# Mutating a minibinder against a DUF6869 protein

The target was a DUF6869 domain-containing protein from Saezia sanguinis.

Target sequence: MLLISGIDPSNIGPSEISRIAKAWIERYEKINLDDEKPMILPADTNPWGDAAMFDLVNYFPGKAFLVIDEVLLQTDHEAVLCNLAAGPLESLLAKYGEAVMPQIEYRAKNSGKFRGLFSWMYQVTSDELWEQIVALVNIDR

Starting binder: MSDDDDDDDNDGISLKEFLNFVKRAKEILEKIIKAAKKLEKSSDGDSLDELMDIVKLKEKIRELKILYFSFQRKARRQ

A model of the two together, with the target as the first chain:
């Protein structure tokens, strides 16, 4: 197991989850998608939050969902959330497929903000699994 | 004379907006190609350095995806 973030795998608790979420937010909150020429990824920014999420997606997917929860709690910033959706959330689905559906189902049933993340995502799953996701994101209809 | 019929606000997107999207997409693609060439040449590199370069490449690809979704939302506003 190679961790590019330098996170201690035996010590991924609430403070580490909050620290990763903060790093993610700080990187993307400067971006305004409504600008005439939006910059999606600022040059010369510290990528530590992205590296940490890459490690969590690869080795601790449950913890990756906890960071997603924390980001949704802390901000409504569109650029932060779209990068969260098109990055680690998409990667969780692509890598694990059906195995992460309980985690997605639980969150989609309890959070409209979480359901909204799917509007920034390509289909990276089978048609069958994607139909389940579409049904979940339309739960209030 | 036909100044009222050349308005493209009823068609979703204008040619100008499409060409701007193409220009932006080209700029991001050039960054993606550069990042991919760097990864190809790092055959002797530390595996941690390769993993970080993969993260950076994924970020640039994600930038292109977000540009596309933003453009689609503008073109398909309901």
């Amino acid at each position: 197991m190679l961790l590019i973030s330098g996170i201690d795998p035996s010590n991924i608790g609430p403070s580490e989850i909050s620290r990763i979420a903060k790093a993610w937010i700080e990187r993307y909150e400067k971006i305004n998608l409504d600008d005439e020429k939006p910059m999606i990824l600022p040059a010369d920014t510290n990528p530590w939050g992205d590296a940490a999420m890459f490690d969590l997606v690869n080795y601790f997917p449950g913890k990756a969902f906890l960071v997603i929860d924390e980001v949704l709690l802390q901000t409504d910033h569109e650029a932060v959330l779209c990068n969260l959706a098109a990055g680690p959330l998409e990667s969780l689905l692509a890598k694990y497929g059906e195995a992460v559906m309980p985690q997605i189902e639980y969150r989609a049933k309890n959070s409209g903000k979480f359901r909204g993340l799917f509007s920034w995502m390509y289909q990276v799953t089978s048609d069958e699994l994607w139909e389940q996701i579409v049904a979940l994101v339309n739960i209030d209809r | 004379m036909s100044d009222d019929d050349d308005d493209d606000d009823n068609d979703g997107i204008s040619l100008k907006e499409f060409l701007n999207f193409v220009k932006r997409a080209k700029e991001i693609l050039e960054k993606i190609i550069k990042a991919a060439k760097k990864l190809e040449k790092s055959s002797d590199g530390d595996s941690l350095d390769e993993l970080m370069d993969i993260v950076k490449l994924k970020e640039k690809i994600r930038e292109l995806k977000i540009l596309y979704f933003s453009f689609q939302r503008k073109a398909r506003r309901q």

All structures and binding outcomes described here were computed, not measured.

## Trial 1: F18I

The F18I variant was predicted to bind about as strongly as the starting design, which remained the current lead. Neither side chain at this site in the binder's first helix made steady contact with the target.

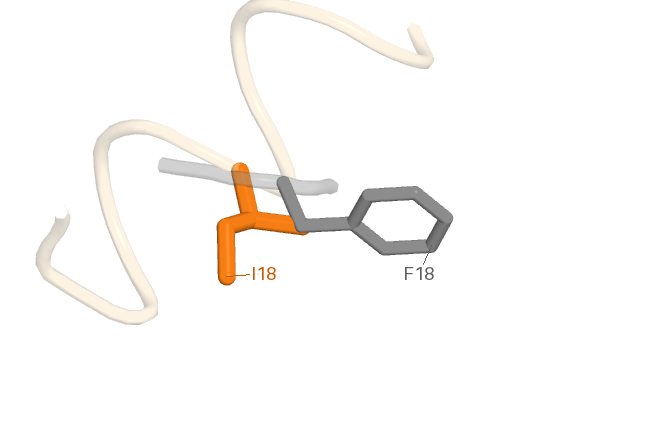
F18I, with no target residue near enough to draw; close-ups show old side chains in gray, new ones in orange and target residues in blue. The close-ups each come from a single predicted structure, whose polar contacts are dashed; the discussion ignores those that don't recur across predictions.

## Trial 2: L51T and R73Q

Carrying L51T and R73Q, the binder was predicted to bind far worse than the current lead. In its second helix, L51 had packed against target L2, I4 and F54, while R73 had paired with target E78 and rested on W120. The mutations removed hydrophobic bulk and a charge together, and no reliable complex emerged, so either could have been responsible.

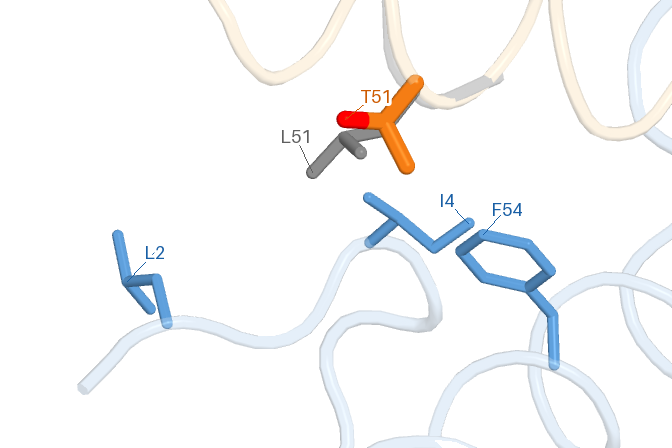
L51T beside target L2, I4 and F54.

## Trial 3: K65R and Y68I

After K65R and Y68I, predicted affinity roughly matched that of the current lead, and neither was kept. Arginine preserved lysine's salt bridge to target E90 and packing on Y122, though not its hydrogen bond to the A86 backbone. Binder I68 lost the tyrosine's contact with target Y122, suggesting that this contact was dispensable.

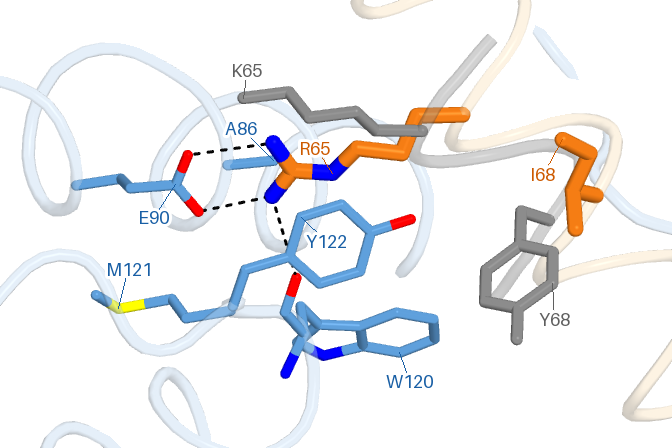
K65R and Y68I with target A86, E90, W120, M121 and Y122.

## Trial 4: V55L and K65M

The variant with V55L and K65M was predicted to bind far less strongly than the current lead. Binder V55 had fitted against target D50 and F54, where leucine may have been too large, and methionine could not replace the salt bridge to target E90. With no dependable model of the complex, the two effects could not be separated.

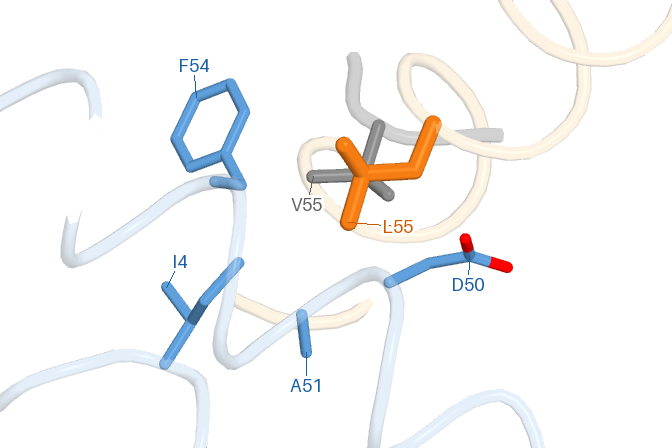
V55L near target I4, D50, A51 and F54.

## Trial 5: I66F

Carrying I66F, the binder was expected to bind much worse than the current lead. The isoleucine, in the second helix, had nestled against target I40, C82 and N83. The variant could not be placed with confidence, plausibly because a rigid aromatic ring overfilled that space.

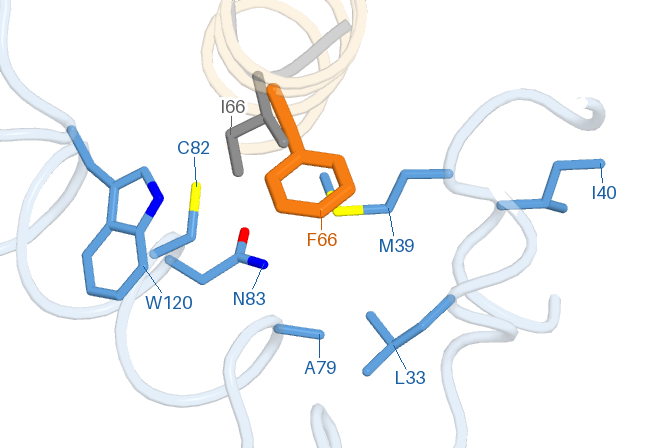
I66F among target residues including I40, C82 and N83.

## Trial 6: R62K and E63D

After R62K and E63D, the binder showed a loss in predicted affinity relative to the current lead. Lysine retained arginine's hydrogen bonds to target Y28 and N83 but lacked its salt bridge to D50. The shorter binder D63 only grazed target I40, against which glutamate had packed. Either loss could have mattered.

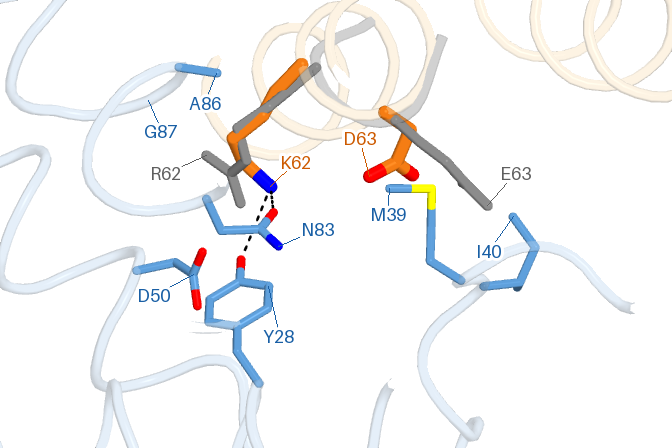
R62K and E63D with target residues including Y28, I40, D50 and N83.

## Trial 7: K65L

The K65L variant was predicted to bind far more weakly than the current lead. Leucine could reproduce neither lysine's salt bridge to target E90 nor its hydrogen bond to the A86 backbone, and no convincing complex formed. Since arginine had been tolerated and the methionine variant had not, a long, positive side chain appeared important here.

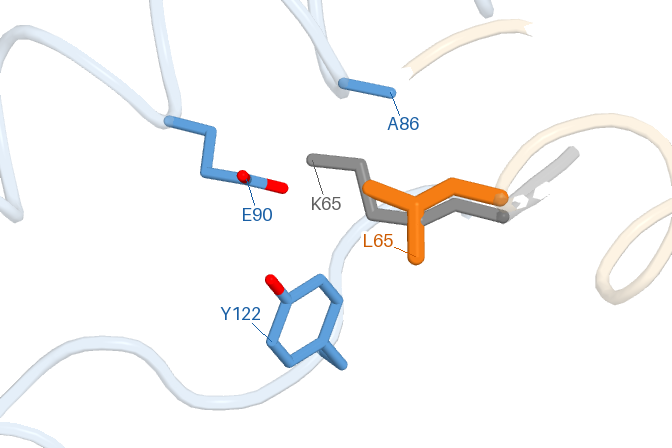
K65L facing target A86, E90 and Y122.

## Trial 8: F69M

Carrying F69M, the binder was predicted to bind better and became the current lead. Phenylalanine had packed against target W120, M121 and Y122; methionine kept W120 and Y122. Its flexibility may have suited these aromatic neighbors, but the contacts alone did not explain the gain. Binder R73 even lost its salt bridge to target E78, and binder R24 its hydrogen bond to the target's P38 backbone.

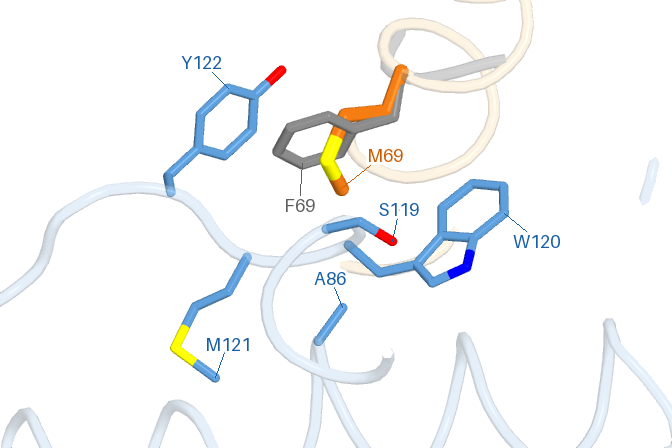
F69M against target residues including W120, M121 and Y122.

## Trial 9: K31V and R73V

After K31V and R73V, predicted affinity fell below that of the current lead. Binder K31 had only brushed target I40, whereas R73 had hydrogen-bonded to target S119 and packed on W120. Neither valine made steady contact. Losing arginine's reach seemed the likelier cause, although it was not tested alone.

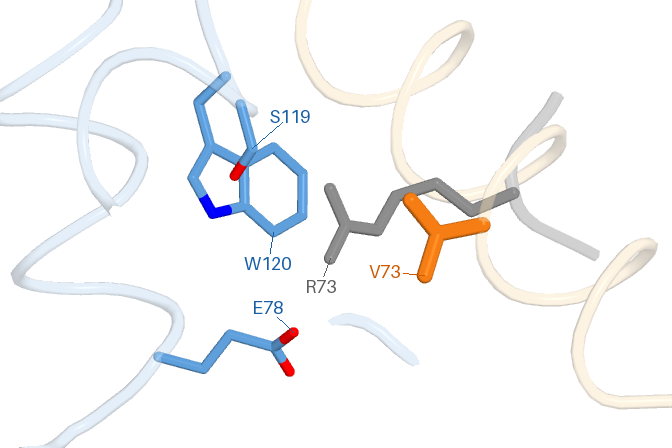
R73V near target E78, S119 and W120.

## Trial 10: E63D

The E63D variant was predicted to bind less strongly than the current lead. Glutamate had packed against the target loop at M39 and I40 and hydrogen-bonded to the I40 backbone. Aspartate, one carbon shorter, merely skimmed the loop. Because the charge was unchanged, length probably made the difference.

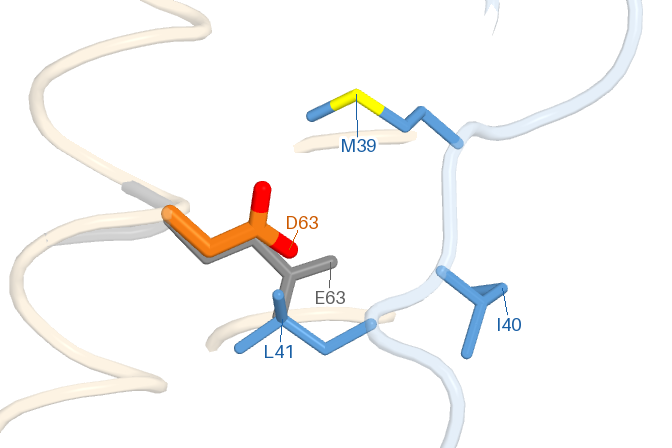
E63D beside target M39, I40 and L41.

## Trial 11: R62Q

Carrying R62Q, the binder was expected to bind far worse than the current lead. Glutamine still hydrogen-bonded to target N83 and added a bond to the A86 backbone, but lost the links to Y28 and D50. A shorter, neutral side chain apparently could not bridge these partners as arginine's guanidinium group had.

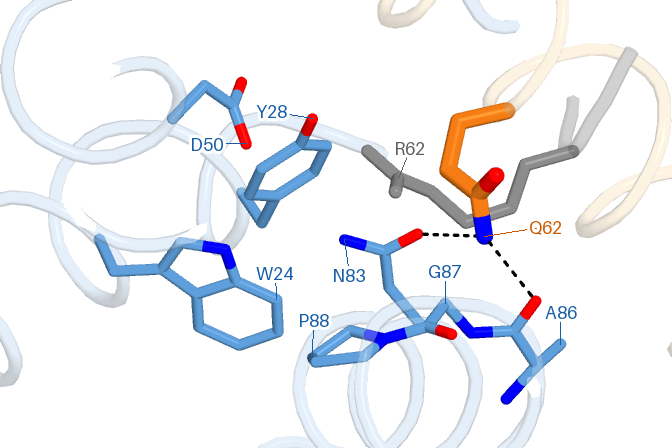
R62Q among target residues including Y28, D50, N83 and A86.

## Trial 12: K31E and E59V

After K31E and E59V, the binder showed a gain in predicted affinity and became the current lead. Binder E59 had formed a salt bridge with target R27 but also lay close to the like-charged D50. Valine gave up the bridge and packed on D50 without repulsion, while binder V55 and K56 gained contacts with target A51 and P47, respectively. Position 31 remained marginal, now grazing target A43. Relief of repulsion was a plausible explanation, but neither mutation was isolated.

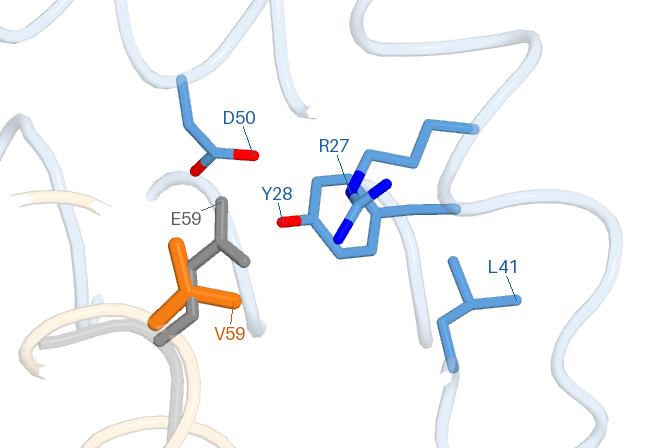
E59V with target R27, Y28, L41 and D50.

## Trial 13: R62Q

In this background, the R62Q variant was again predicted to bind far less strongly than the current lead. Glutamine kept target N83 but lost the Y28 hydrogen bond, the D50 salt bridge and packing on W24. Binder K65 and I66 also shed contacts, suggesting that arginine helped seat the surrounding helix.

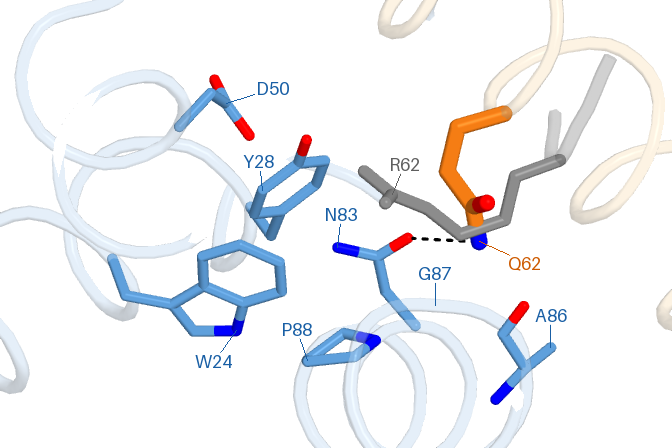
R62Q near target residues including W24, Y28, D50 and N83.

## Trial 14: K23D

Carrying K23D, the binder was predicted to bind much like the current lead, which stayed in place. The lysine, in the first helix, had no steady target partner, and aspartate only brushed target K37, probably too lightly for their opposite charges to help.

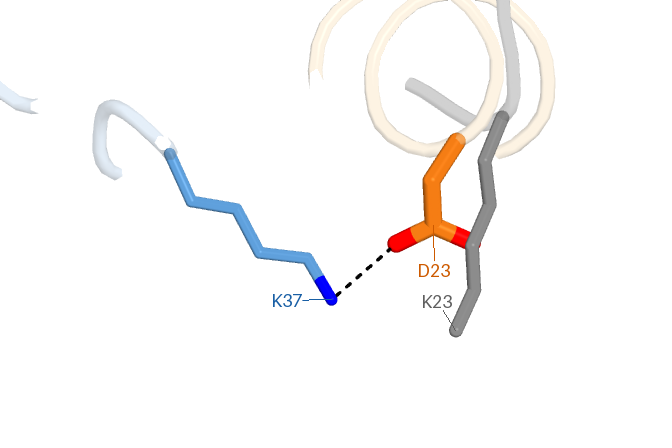
K23D near target K37.

## Trial 15: I54F and R62N

After I54F and R62N, the binder showed a large loss in predicted affinity relative to the current lead. The new phenylalanine packed against the target's F54, which isoleucine had only grazed. Asparagine, however, lost all of arginine's polar links to target Y28, D50 and N83. Given the glutamine results, R62N was the likelier cause; the effect of I54F alone remained unknown.

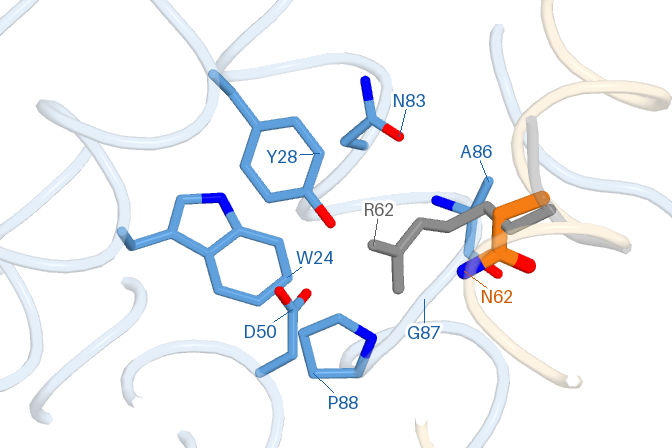
R62N with target residues including Y28, D50 and N83.

## Trial 16: R24Q

The R24Q variant was predicted to bind about as strongly as the current lead and was not retained. Arginine had packed on target I40, while glutamine lightly touched E36, K37 and P38. This first-helix contact therefore seemed to contribute little.

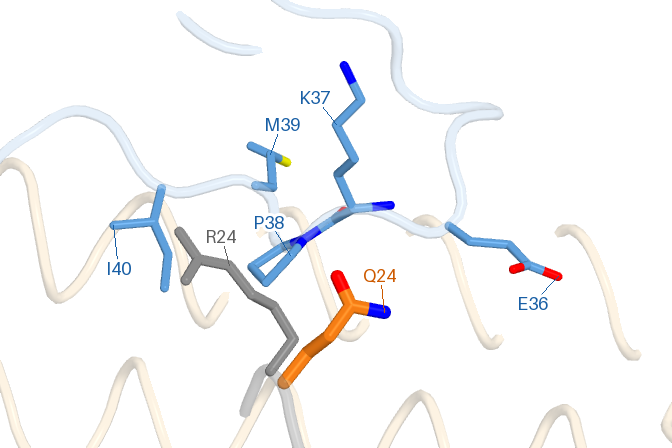
R24Q beside the target loop from E36 to I40.

## Trial 17: S43E

Carrying S43E, the binder was expected to bind like the current lead, which was kept. Neither serine nor glutamate at this binder loop position engaged the target steadily, consistent with the added charge making little difference.

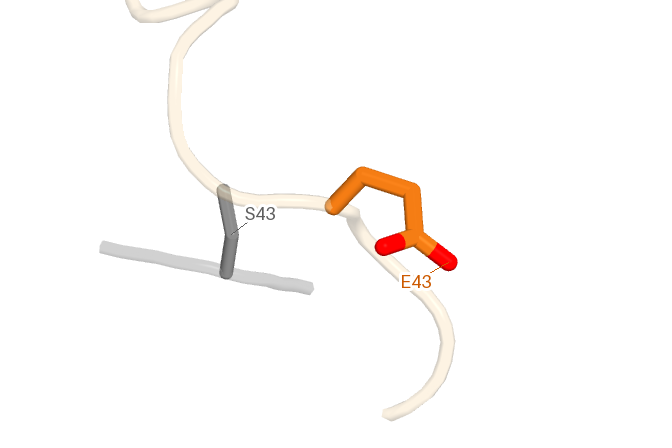
S43E, with no target residue close enough to show.

## The design with K31E, E59V and F69M

The best design came from trial 12. It carried F69M, K31E and E59V, was predicted to bind better than the starting binder, and had a confidently modelled interface.

Final binder: MSDDDDDDDNDGISLKEFLNFVKRAKEILEEIIKAAKKLEKSSDGDSLDELMDIVKLKVKIRELKILYMSFQRKARRQ

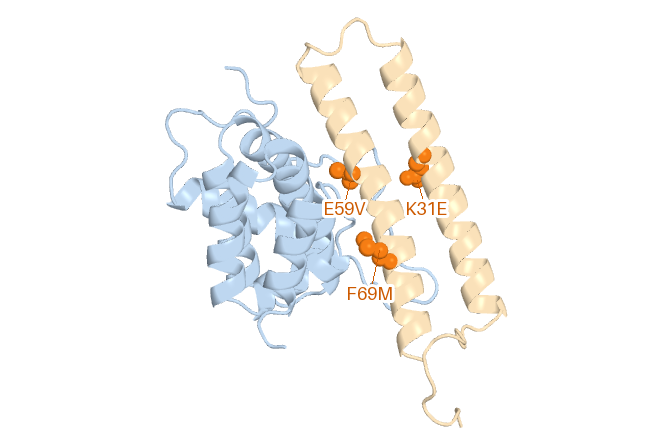
The final complex, with the target in pale blue, the binder in pale orange and side chains differing from the start as orange spheres.

## What the predictions favored

The binder's second helix carried most of the interface. The predictions favored arginine at binder position 62, bridging target Y28, D50 and N83, and lysine or arginine at 65, opposite target E90. They also favored isoleucine over phenylalanine at 66, methionine over phenylalanine at 69 beside target W120 and Y122, and glutamate over aspartate at 63.

Evidence from paired mutations was less certain. It supported keeping binder L51 against target I4, the compact V55 against target F54, and R73 reaching target S119 and W120, and placing an uncharged valine at 59 beside target D50. Binder positions 18, 23, 24, 43 and 68 tolerated the replacements tried.

The changes to avoid, according to the predictions, were shortening or neutralizing R62, making position 65 hydrophobic, placing an aromatic ring at 66 and shortening E63.